Changing an antibody Fv against keto-hydroxyglutarate-aldolase

The target was keto-hydroxyglutarate-aldolase/keto-deoxy-phosphogluconate aldolase from Cyanophyceae.

Target sequence: MSNVQVSICIDDAHLSQIEQIAQKLQSSGMKVTQTLANIGIINGSISSEQLNHIAQIEGVETVERQQTYQLNPPSSHIQ

Starting heavy and light chains, each numbered sequentially: VH: QVQLQQSDAELVKPGASVKISCKASGYNFTIYAIHWVKQKPEQGLEWIGYISPSDGDTKYNEKFKGKATLTADKSSSTAYMQLNSLTSEDSAVYFCKMGRFLYWGQGTTLTVSS VL: DIVMTQSQKFMSTSLGNRVSVTCKASQNVEQIVAWFQQKPGQSPKTLIYSASYRASGVPDRFTGSGSGTDFTLTINNVQSEDLAEYFCQQFYGTPRTFGGGTKLEIK

This is the structural model for those sequences.
């Protein structure tokens, strides 16, 4: 399974356009599960191969891949 | 290489105004909001507001409305913060910042002294 | 305004130790919290965003945790270059408030 859970942070200058950005993310293969418009967060899942593509969409500041949190140095994780 | 280059330190008298610049390079200036932050010794960091460079839209911390005015010039890829009616309480280092998390300028020290 | 409280203003530790810097929000801010490091004479640098995600180039000995109102930055195996002040900031509300800072000293 190559799909990963992601959290997309939208730049403050694009908050008014968040619904259009969500549509662009969906068109790029993201399954959008939640849009938190007041704080600029779009949650969903996407193929891990597409992460670099969606990070380049105008208005996207960060793409955070959800993973198992550990207190020690990072180890491999299974998604 | 992304850079935010701020204008030089300023020494000004109470009651004056000052305009601090933040010149962006290495990316498309219109994509990310420019945030401004005030840092006083021992008082920490205060968020002033942001400007959207593409349309000039702004959001201010209410504490700084009337004190600070944010503008941007797309043709020079430069954001500006004007501070009015200066008092000693305005003496601080001021930072511009690209986006919420991306890059900080080097800071501009403002000293308001009689 | 959302108040971000860092109750530890100063901390002192030795090389190799684990330290934890805490930040408490006055209301639920979900996970919309970042941590910044400011070394003496420098601009702040982003360490952690969205409570637990390391920024690019940040060593994995820095970890963030928490959600809601209680947030922690943990530094494992403290190194001499970790001498800095550490700030939290919330982006859930306006104004985007910072914690008061925690200065870390290394013996």
């Amino acid at each position: 399974m190559s799909n990963v859970q992601v959290s997309i942070c939208i730049d403050d200058a694009h908050l008014s356009q968040i619904e259009q950005i969500a549509q662009k993310l969906q068109s790029s293969g993201m399954k959008v599960t939640q849009t938190l418009a007041n704080i600029g967060i779009i949650n969903g899942s996407i193929s891990s191969e597409q992460l670099n593509h969606i990070a380049q969409i105008e208005g996207v500041e960060t793409v955070e891949r959800q993973q198992t949190y550990q207190l020690n140095p990072p180890s491999s994780h299974i998604q | 290489q992304v850079q935010l280059q701020q204008s030089d330190a300023e020494l000004v008298k109470p009651g004056a105004s000052v305009k601090i610049s933040c010149k962006a390079s290495g990316y498309n200036f219109t994509i990310y909001a420019i945030h401004w932050v005030k840092q006083k010794p021992e008082q920490g960091l205060e968020w002033i507001g942001y400007i959207s460079p593409s349309d000039g839209d702004t959001k201010y911390n209410e504490k700084f409305k009337g004190k600070a005015t944010l503008t941007a010039d797309k043709s020079s890829s430069t954001a500006y913060m004007q501070l009015n009616s200066l008092t000693s309480e305005d003496s601080a280092v001021y930072f511009c910042k690209m986006g919420r998390f991306l890059y900080w300028g080097q800071g501009t020290t403002l000293t308001v002294s009689s | 305004d959302i108040v971000m409280t860092q109750s530890q203003k100063f901390m002192s530790t030795s090389l190799g130790n684990r330290v934890s810097v805490t930040c408490k929000a006055s209301q639920n801010v979900e996970q919309i919290v970042a941590w910044f490091q400011q070394k003496p004479g420098q601009s702040p640098k982003t360490l952690i965003y969205s409570a637990s995600y390391r920024a690019s180039g940040v060593p994995d000995r820095f970890t963030g945790s928490g959600s809601g109102t209680d947030f922690t930055l943990t530094i494992n195996n403290v190194q001499s270059e970790d001498l800095a002040e550490y700030f939290c900031q919330q982006f859930y509300g306006t104004p985007r408030t910072f914690g008061g800072g925690t200065k870390l000293e290394i013996k």

All structures and binding outcomes described here were computed, not measured.

1. The first trial paired heavy Y32D with light S50T. Heavy Y32 had rested against target D11 and E61, while light S50 only grazed target E64. The variant ranked far lower than the starting design and could not be placed reliably on the target. Putting an aspartate beside acidic residues probably caused repulsion, although the light change may have contributed.

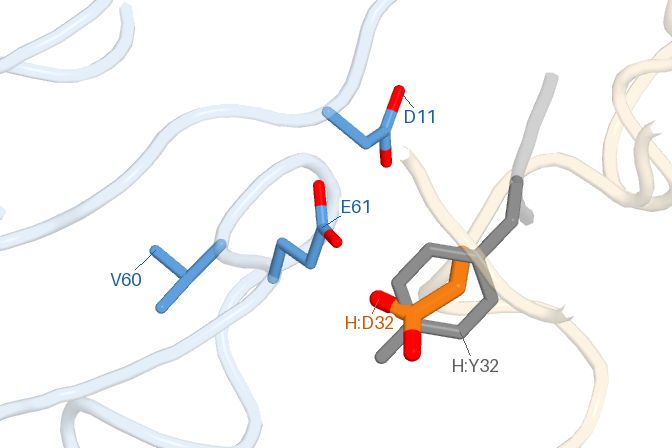
Heavy Y32D near target D11, V60 and E61, with the old side chain gray, the new one orange and the target blue. The close-ups each come from a single predicted structure, whose polar contacts are dashed; the text goes by what most predictions agree on, which may be fewer bonds.

2. Heavy Y50F, S52Y and F101D were combined with light Y49T. The old residues touched, respectively, target D12, A13, C9 with E61, and T62 with E64. This design also ranked far below the start, with no dependable binding position. Lost aromatic surface and a new negative charge near target E61 were plausible causes.

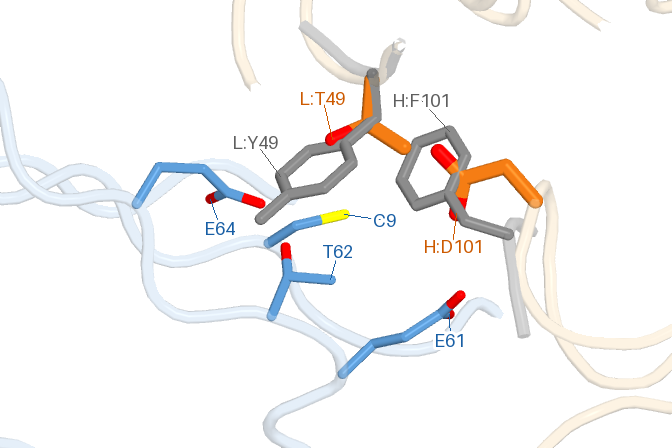
Heavy F101D and light Y49T, laid onto the earlier pose, beside target C9, E61, T62 and E64.

3. Next came heavy I31G and L102K with light I32A and Y53V. Heavy I31 had contacted target H14 and E58, and heavy L102 target E61; light I32 lay against target I39 and I41, and light Y53 against target E64 and R65. The variant ranked higher and became the best design so far. The smaller side chains gave up contacts, though light V53 still reached target E64. Heavy K102 placed a positive charge by target E61, and heavy R100 gained a hydrogen bond to the target I10 backbone. Better charge matching may have helped, but no change was isolated.

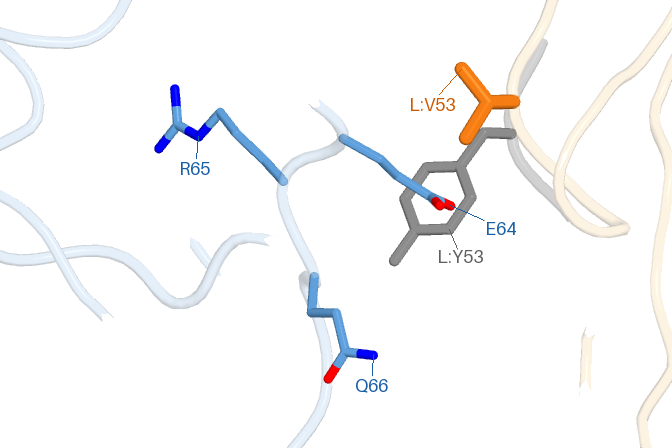
Light Y53V beside target E64, R65 and Q66.

4. Heavy D57N and light P95S replaced residues with no lasting hold on the target. The ranking was about level with the best design so far, and neither change was kept. The new residues also stayed clear of the target, and heavy R100 lost its contact with target C9 at little apparent cost.

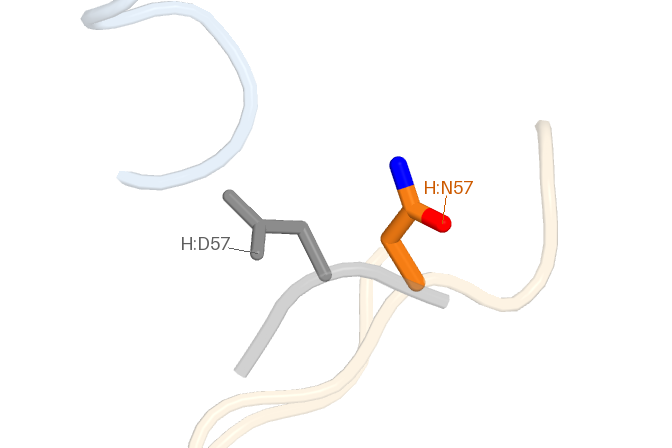
Heavy D57N, with no target residue close enough to show.

5. This trial made heavy T30V, R100I and K102L, plus light E30N. Heavy R100 had formed a salt bridge with target D12 and hydrogen bonds to the backbone of target I10 and I39. Heavy K102 touched target E61, and the other two were peripheral. The design ranked far lower, and its placement was uncertain. Removing positive charges from this acidic site probably hurt, and isoleucine could not supply arginine's side-chain hydrogen bonds.

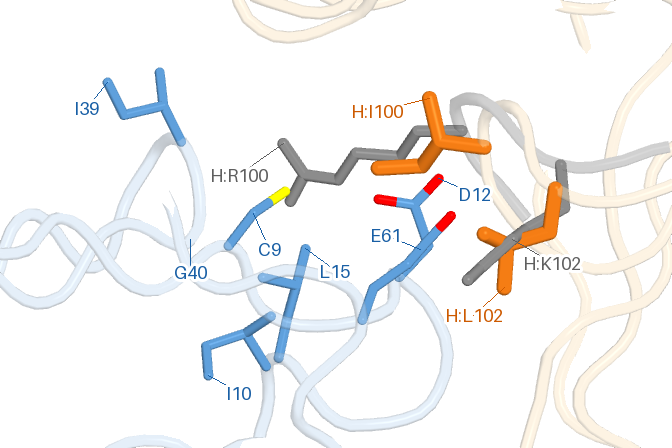
Heavy R100I and K102L near target I10, D12, I39 and E61.

6. Heavy Y32F and Y50R accompanied light Y92L. These tyrosines had lain against target D11 and E61, target D12, and target I39, respectively. A lower ranking followed. Heavy F32 kept its contacts and heavy R50 made a salt bridge with target D12, but heavy H35 lost its hydrogen bond to that aspartate and light L92 only brushed target I39. An added charge pair may have been a poor trade for the existing arrangement.

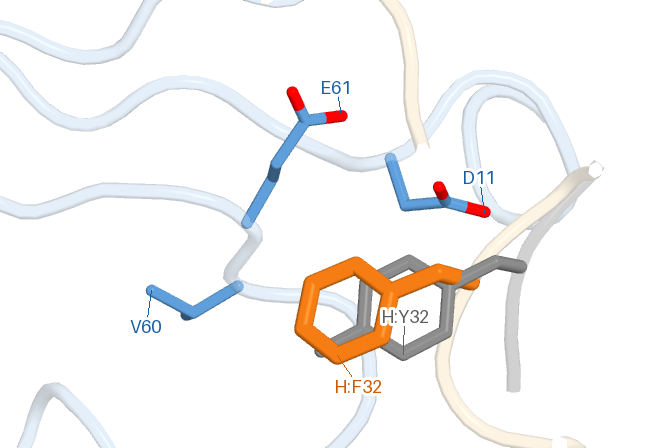
Heavy Y32F beside target D11, V60 and E61.

7. The changes were heavy S52N, heavy F101W and light V53L. Heavy S52 had touched target A13, heavy F101 target C9 and E61, and light V53 target E64. The variant ranked lower. Both heavy positions kept their partners, but light L53 left target E64 and light Y92 came away from target I39. Those losses might explain the drop.

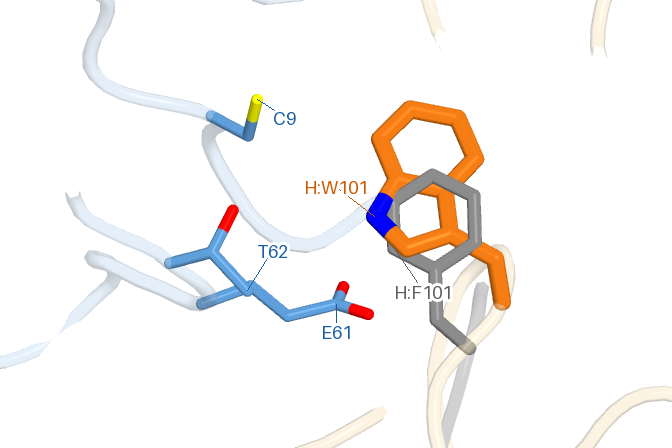
Heavy F101W near target C9, E61 and T62.

8. Heavy G31H and S52M enlarged a glycine that skimmed target D11 and H14 and a serine that met target A13. The design ranked lower. Heavy H31 reached target E58 and hydrogen-bonded to the target V60 backbone, while heavy M52 extended to target H14. However, heavy H35 again lost its hydrogen bond to target D12, suggesting that bulk at the edge had disturbed the center.

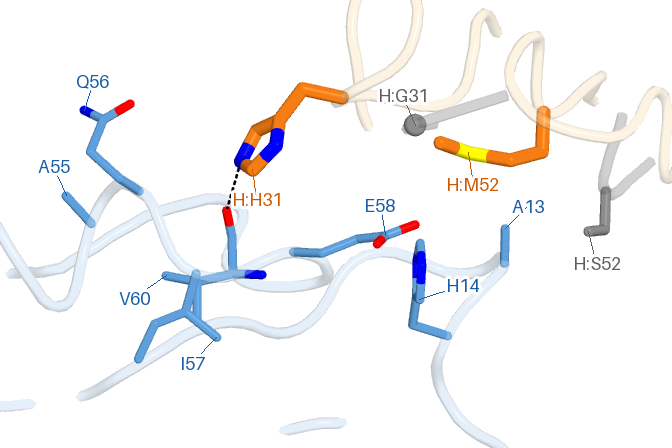
Heavy G31H and S52M near target A13, H14, E58 and V60.

9. Heavy I34L was tried with heavy S52N and light P95S. Of the old residues, only heavy S52 touched the target, at A13. The combination ranked higher and replaced the best design so far. Heavy N52 kept that contact, heavy H35 settled against target D12, and heavy Y50 gained a hydrogen bond to the D12 backbone. Heavy L34 and light S95 made no steady contact, so any effect was probably indirect, perhaps through loop shape. Heavy S52N and light P95S had each appeared before in variants that brought no gain, so context seemed to matter.

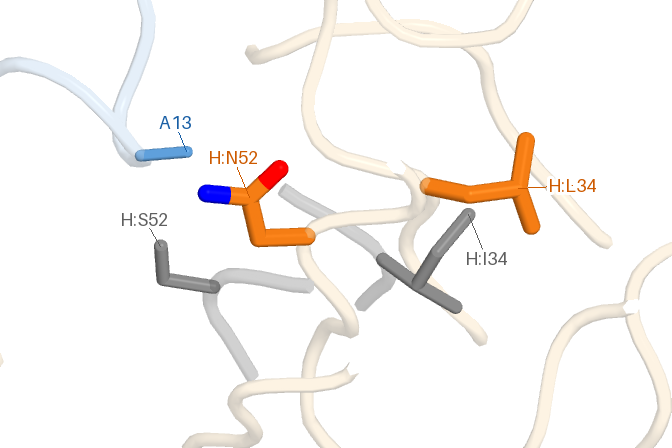
Heavy S52N and I34L, with target A13.

10. Heavy Y50L and F101W were joined by light Y49F. Heavy Y50 had contacted target D12 and A13, heavy F101 target C9 and E61, and light Y49 target E64. The result ranked lower. Heavy L50 still touched target D12 but lost the backbone hydrogen bond, a possible cause. Light F49 added target I41, while heavy W101 again found no new partner.

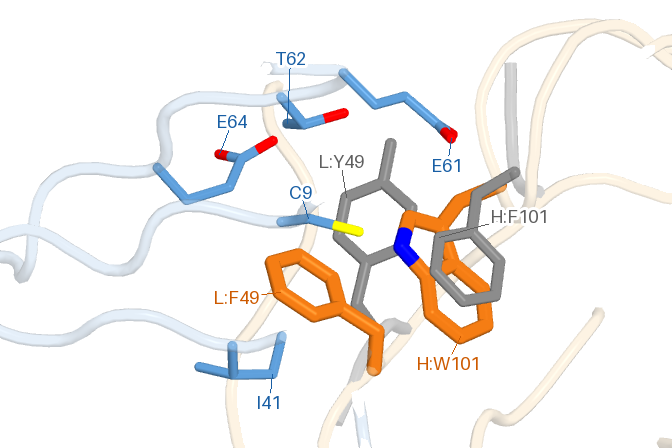
Heavy F101W and light Y49F beside target C9, I41, E61, T62 and E64.

11. Both changes, V53T and G93S, fell in the light chain. Light V53 had touched target S7 and E64, and the backbone of light G93 had hydrogen-bonded to that of target N38. The variant ranked higher and became the best design so far. Light T53 stayed against target E64, and light Y49 gained contact with target C9 and a hydrogen bond to target T62. Yet light S93 lost its hold, and heavy R100 lost its salt bridge to target D12. A small polar residue may have suited target E64, but the contacts did not fully explain the gain.

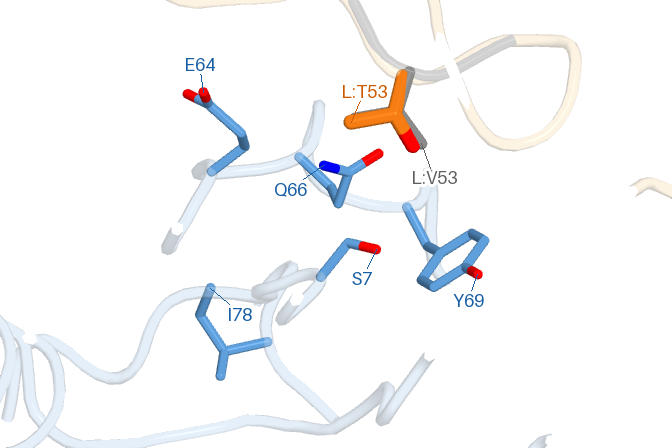
Light V53T near target S7, E64 and Q66.

12. Heavy R100F was combined with light Y49W and Y92F. Heavy R100 had hydrogen-bonded to the backbone of target I10, I39 and G40. Light Y49 lay across target C9, I41 and E64 and bonded to T62, while light Y92 only grazed the target. The design ranked far lower. Heavy F100 retained just its backbone bond to target E61, and light W49 spread further but lost the bond to target T62. Extra aromatic surface apparently could not replace the polar interactions.

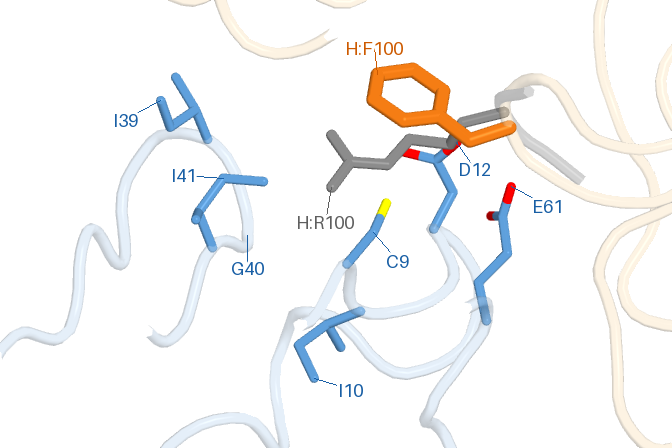
Heavy R100F near target I10, D12, I39, G40 and E61.

13. Heavy N28T and R100Y came with light T53N. Heavy N28 had no steady partner, heavy R100 held target I10, I39 and G40, and light T53 met target E64. The variant ranked far lower, and no trustworthy complex emerged. Like isoleucine and phenylalanine, tyrosine probably could not reproduce arginine's spread of hydrogen-bond donors.

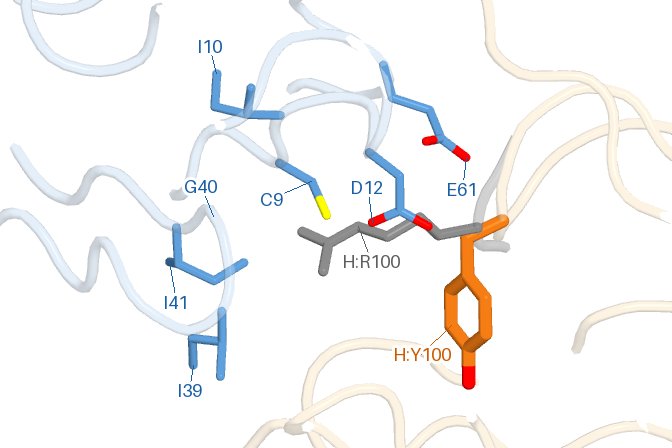
Heavy R100Y among target I10, D12, I39, G40 and E61.

14. Heavy Y32L and G99L were made alongside light S50T and A55Y. Heavy Y32 had rested on target D11 and E61, which heavy G99 just brushed; light S50 and A55 skimmed target I41 and E64, respectively. The ranking was far lower, with the binding position unresolved. Losing the ring or crowding the small positions could have been responsible. Light S50T, shared with the first trial, was also a suspect.

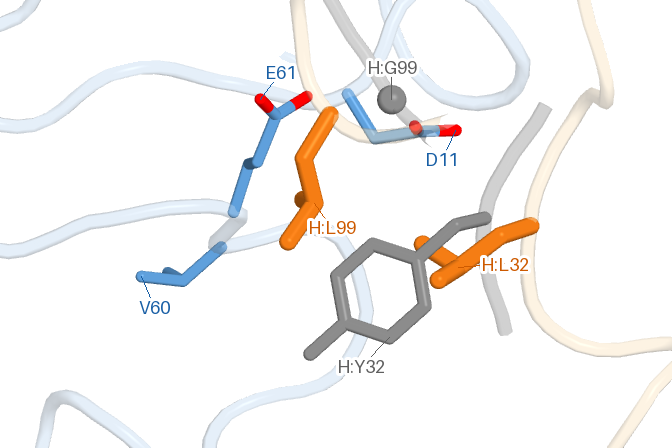
Heavy Y32L and G99L, laid onto the earlier pose, near target D11, V60 and E61.

15. Heavy G31V and N52D were paired with light S52N and T53Y. Heavy G31 had grazed target D11 and H14, heavy N52 touched target A13, light S52 had no steady partner, and light T53 met target E64. The variant ranked lower. Light Y53 hydrogen-bonded to target Q66 and heavy R100 regained its salt bridge, but the arginine lost its bond to target G40 and light Y53 left target E64. These losses, or the new negative charge at heavy D52, may have outweighed the gains.

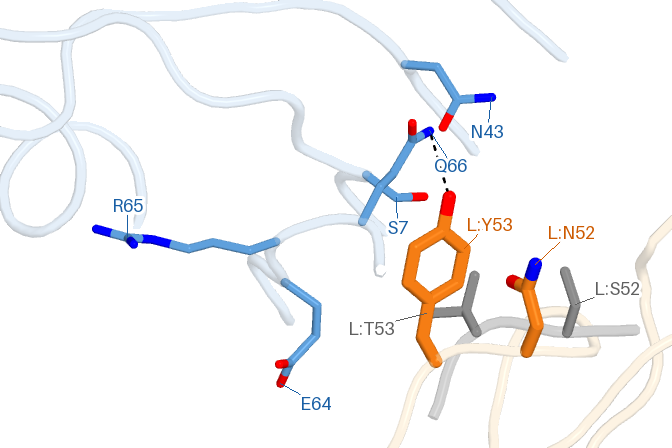
Light T53Y and S52N near target S7, E64, R65 and Q66.

The best design overall came from trial 11 and ranked far higher than the start, with a confidently predicted interface. It carried heavy I31G, I34L, S52N and L102K, and light I32A, Y53T, G93S and P95S.

Final sequences: VH: QVQLQQSDAELVKPGASVKISCKASGYNFTGYALHWVKQKPEQGLEWIGYINPSDGDTKYNEKFKGKATLTADKSSSTAYMQLNSLTSEDSAVYFCKMGRFKYWGQGTTLTVSS VL: DIVMTQSQKFMSTSLGNRVSVTCKASQNVEQAVAWFQQKPGQSPKTLIYSASTRASGVPDRFTGSGSGTDFTLTINNVQSEDLAEYFCQQFYSTSRTFGGGTKLEIK

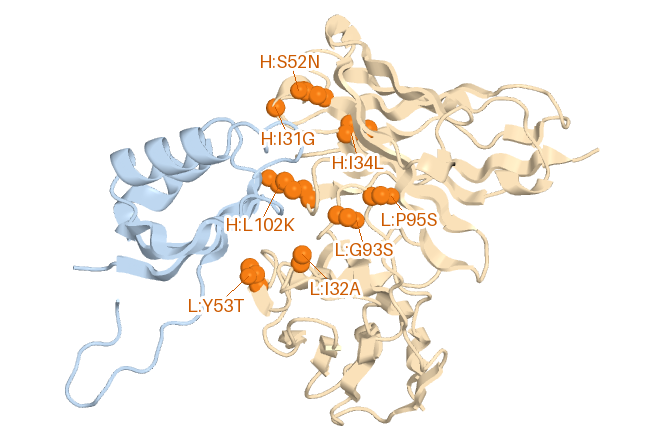
The final complex, with the target pale blue, the binder pale orange and the changed side chains as orange spheres.

The predictions favored arginine at heavy 100, donating hydrogen bonds to the backbone of target I10, I39 and G40; every variant that replaced it ranked far lower, though each had other changes. Target D12 was best served by heavy H35 and Y50 together with a salt bridge from light R96. Around target D11 and E61, the predictions favored an aromatic ring at heavy 32 and lysine at heavy 102. Heavy F101 and light Y49 covered target C9, with the tyrosine also bonding to target T62. Small polar residues, light T53 and S56, suited target E64, while light A32 and F91 met the hydrophobic target I39.

The predictions argued against adding acidic residues near this acidic surface, enlarging heavy G31, G99 or F101, and trading central hydrogen bonds for extra contacts at the edge.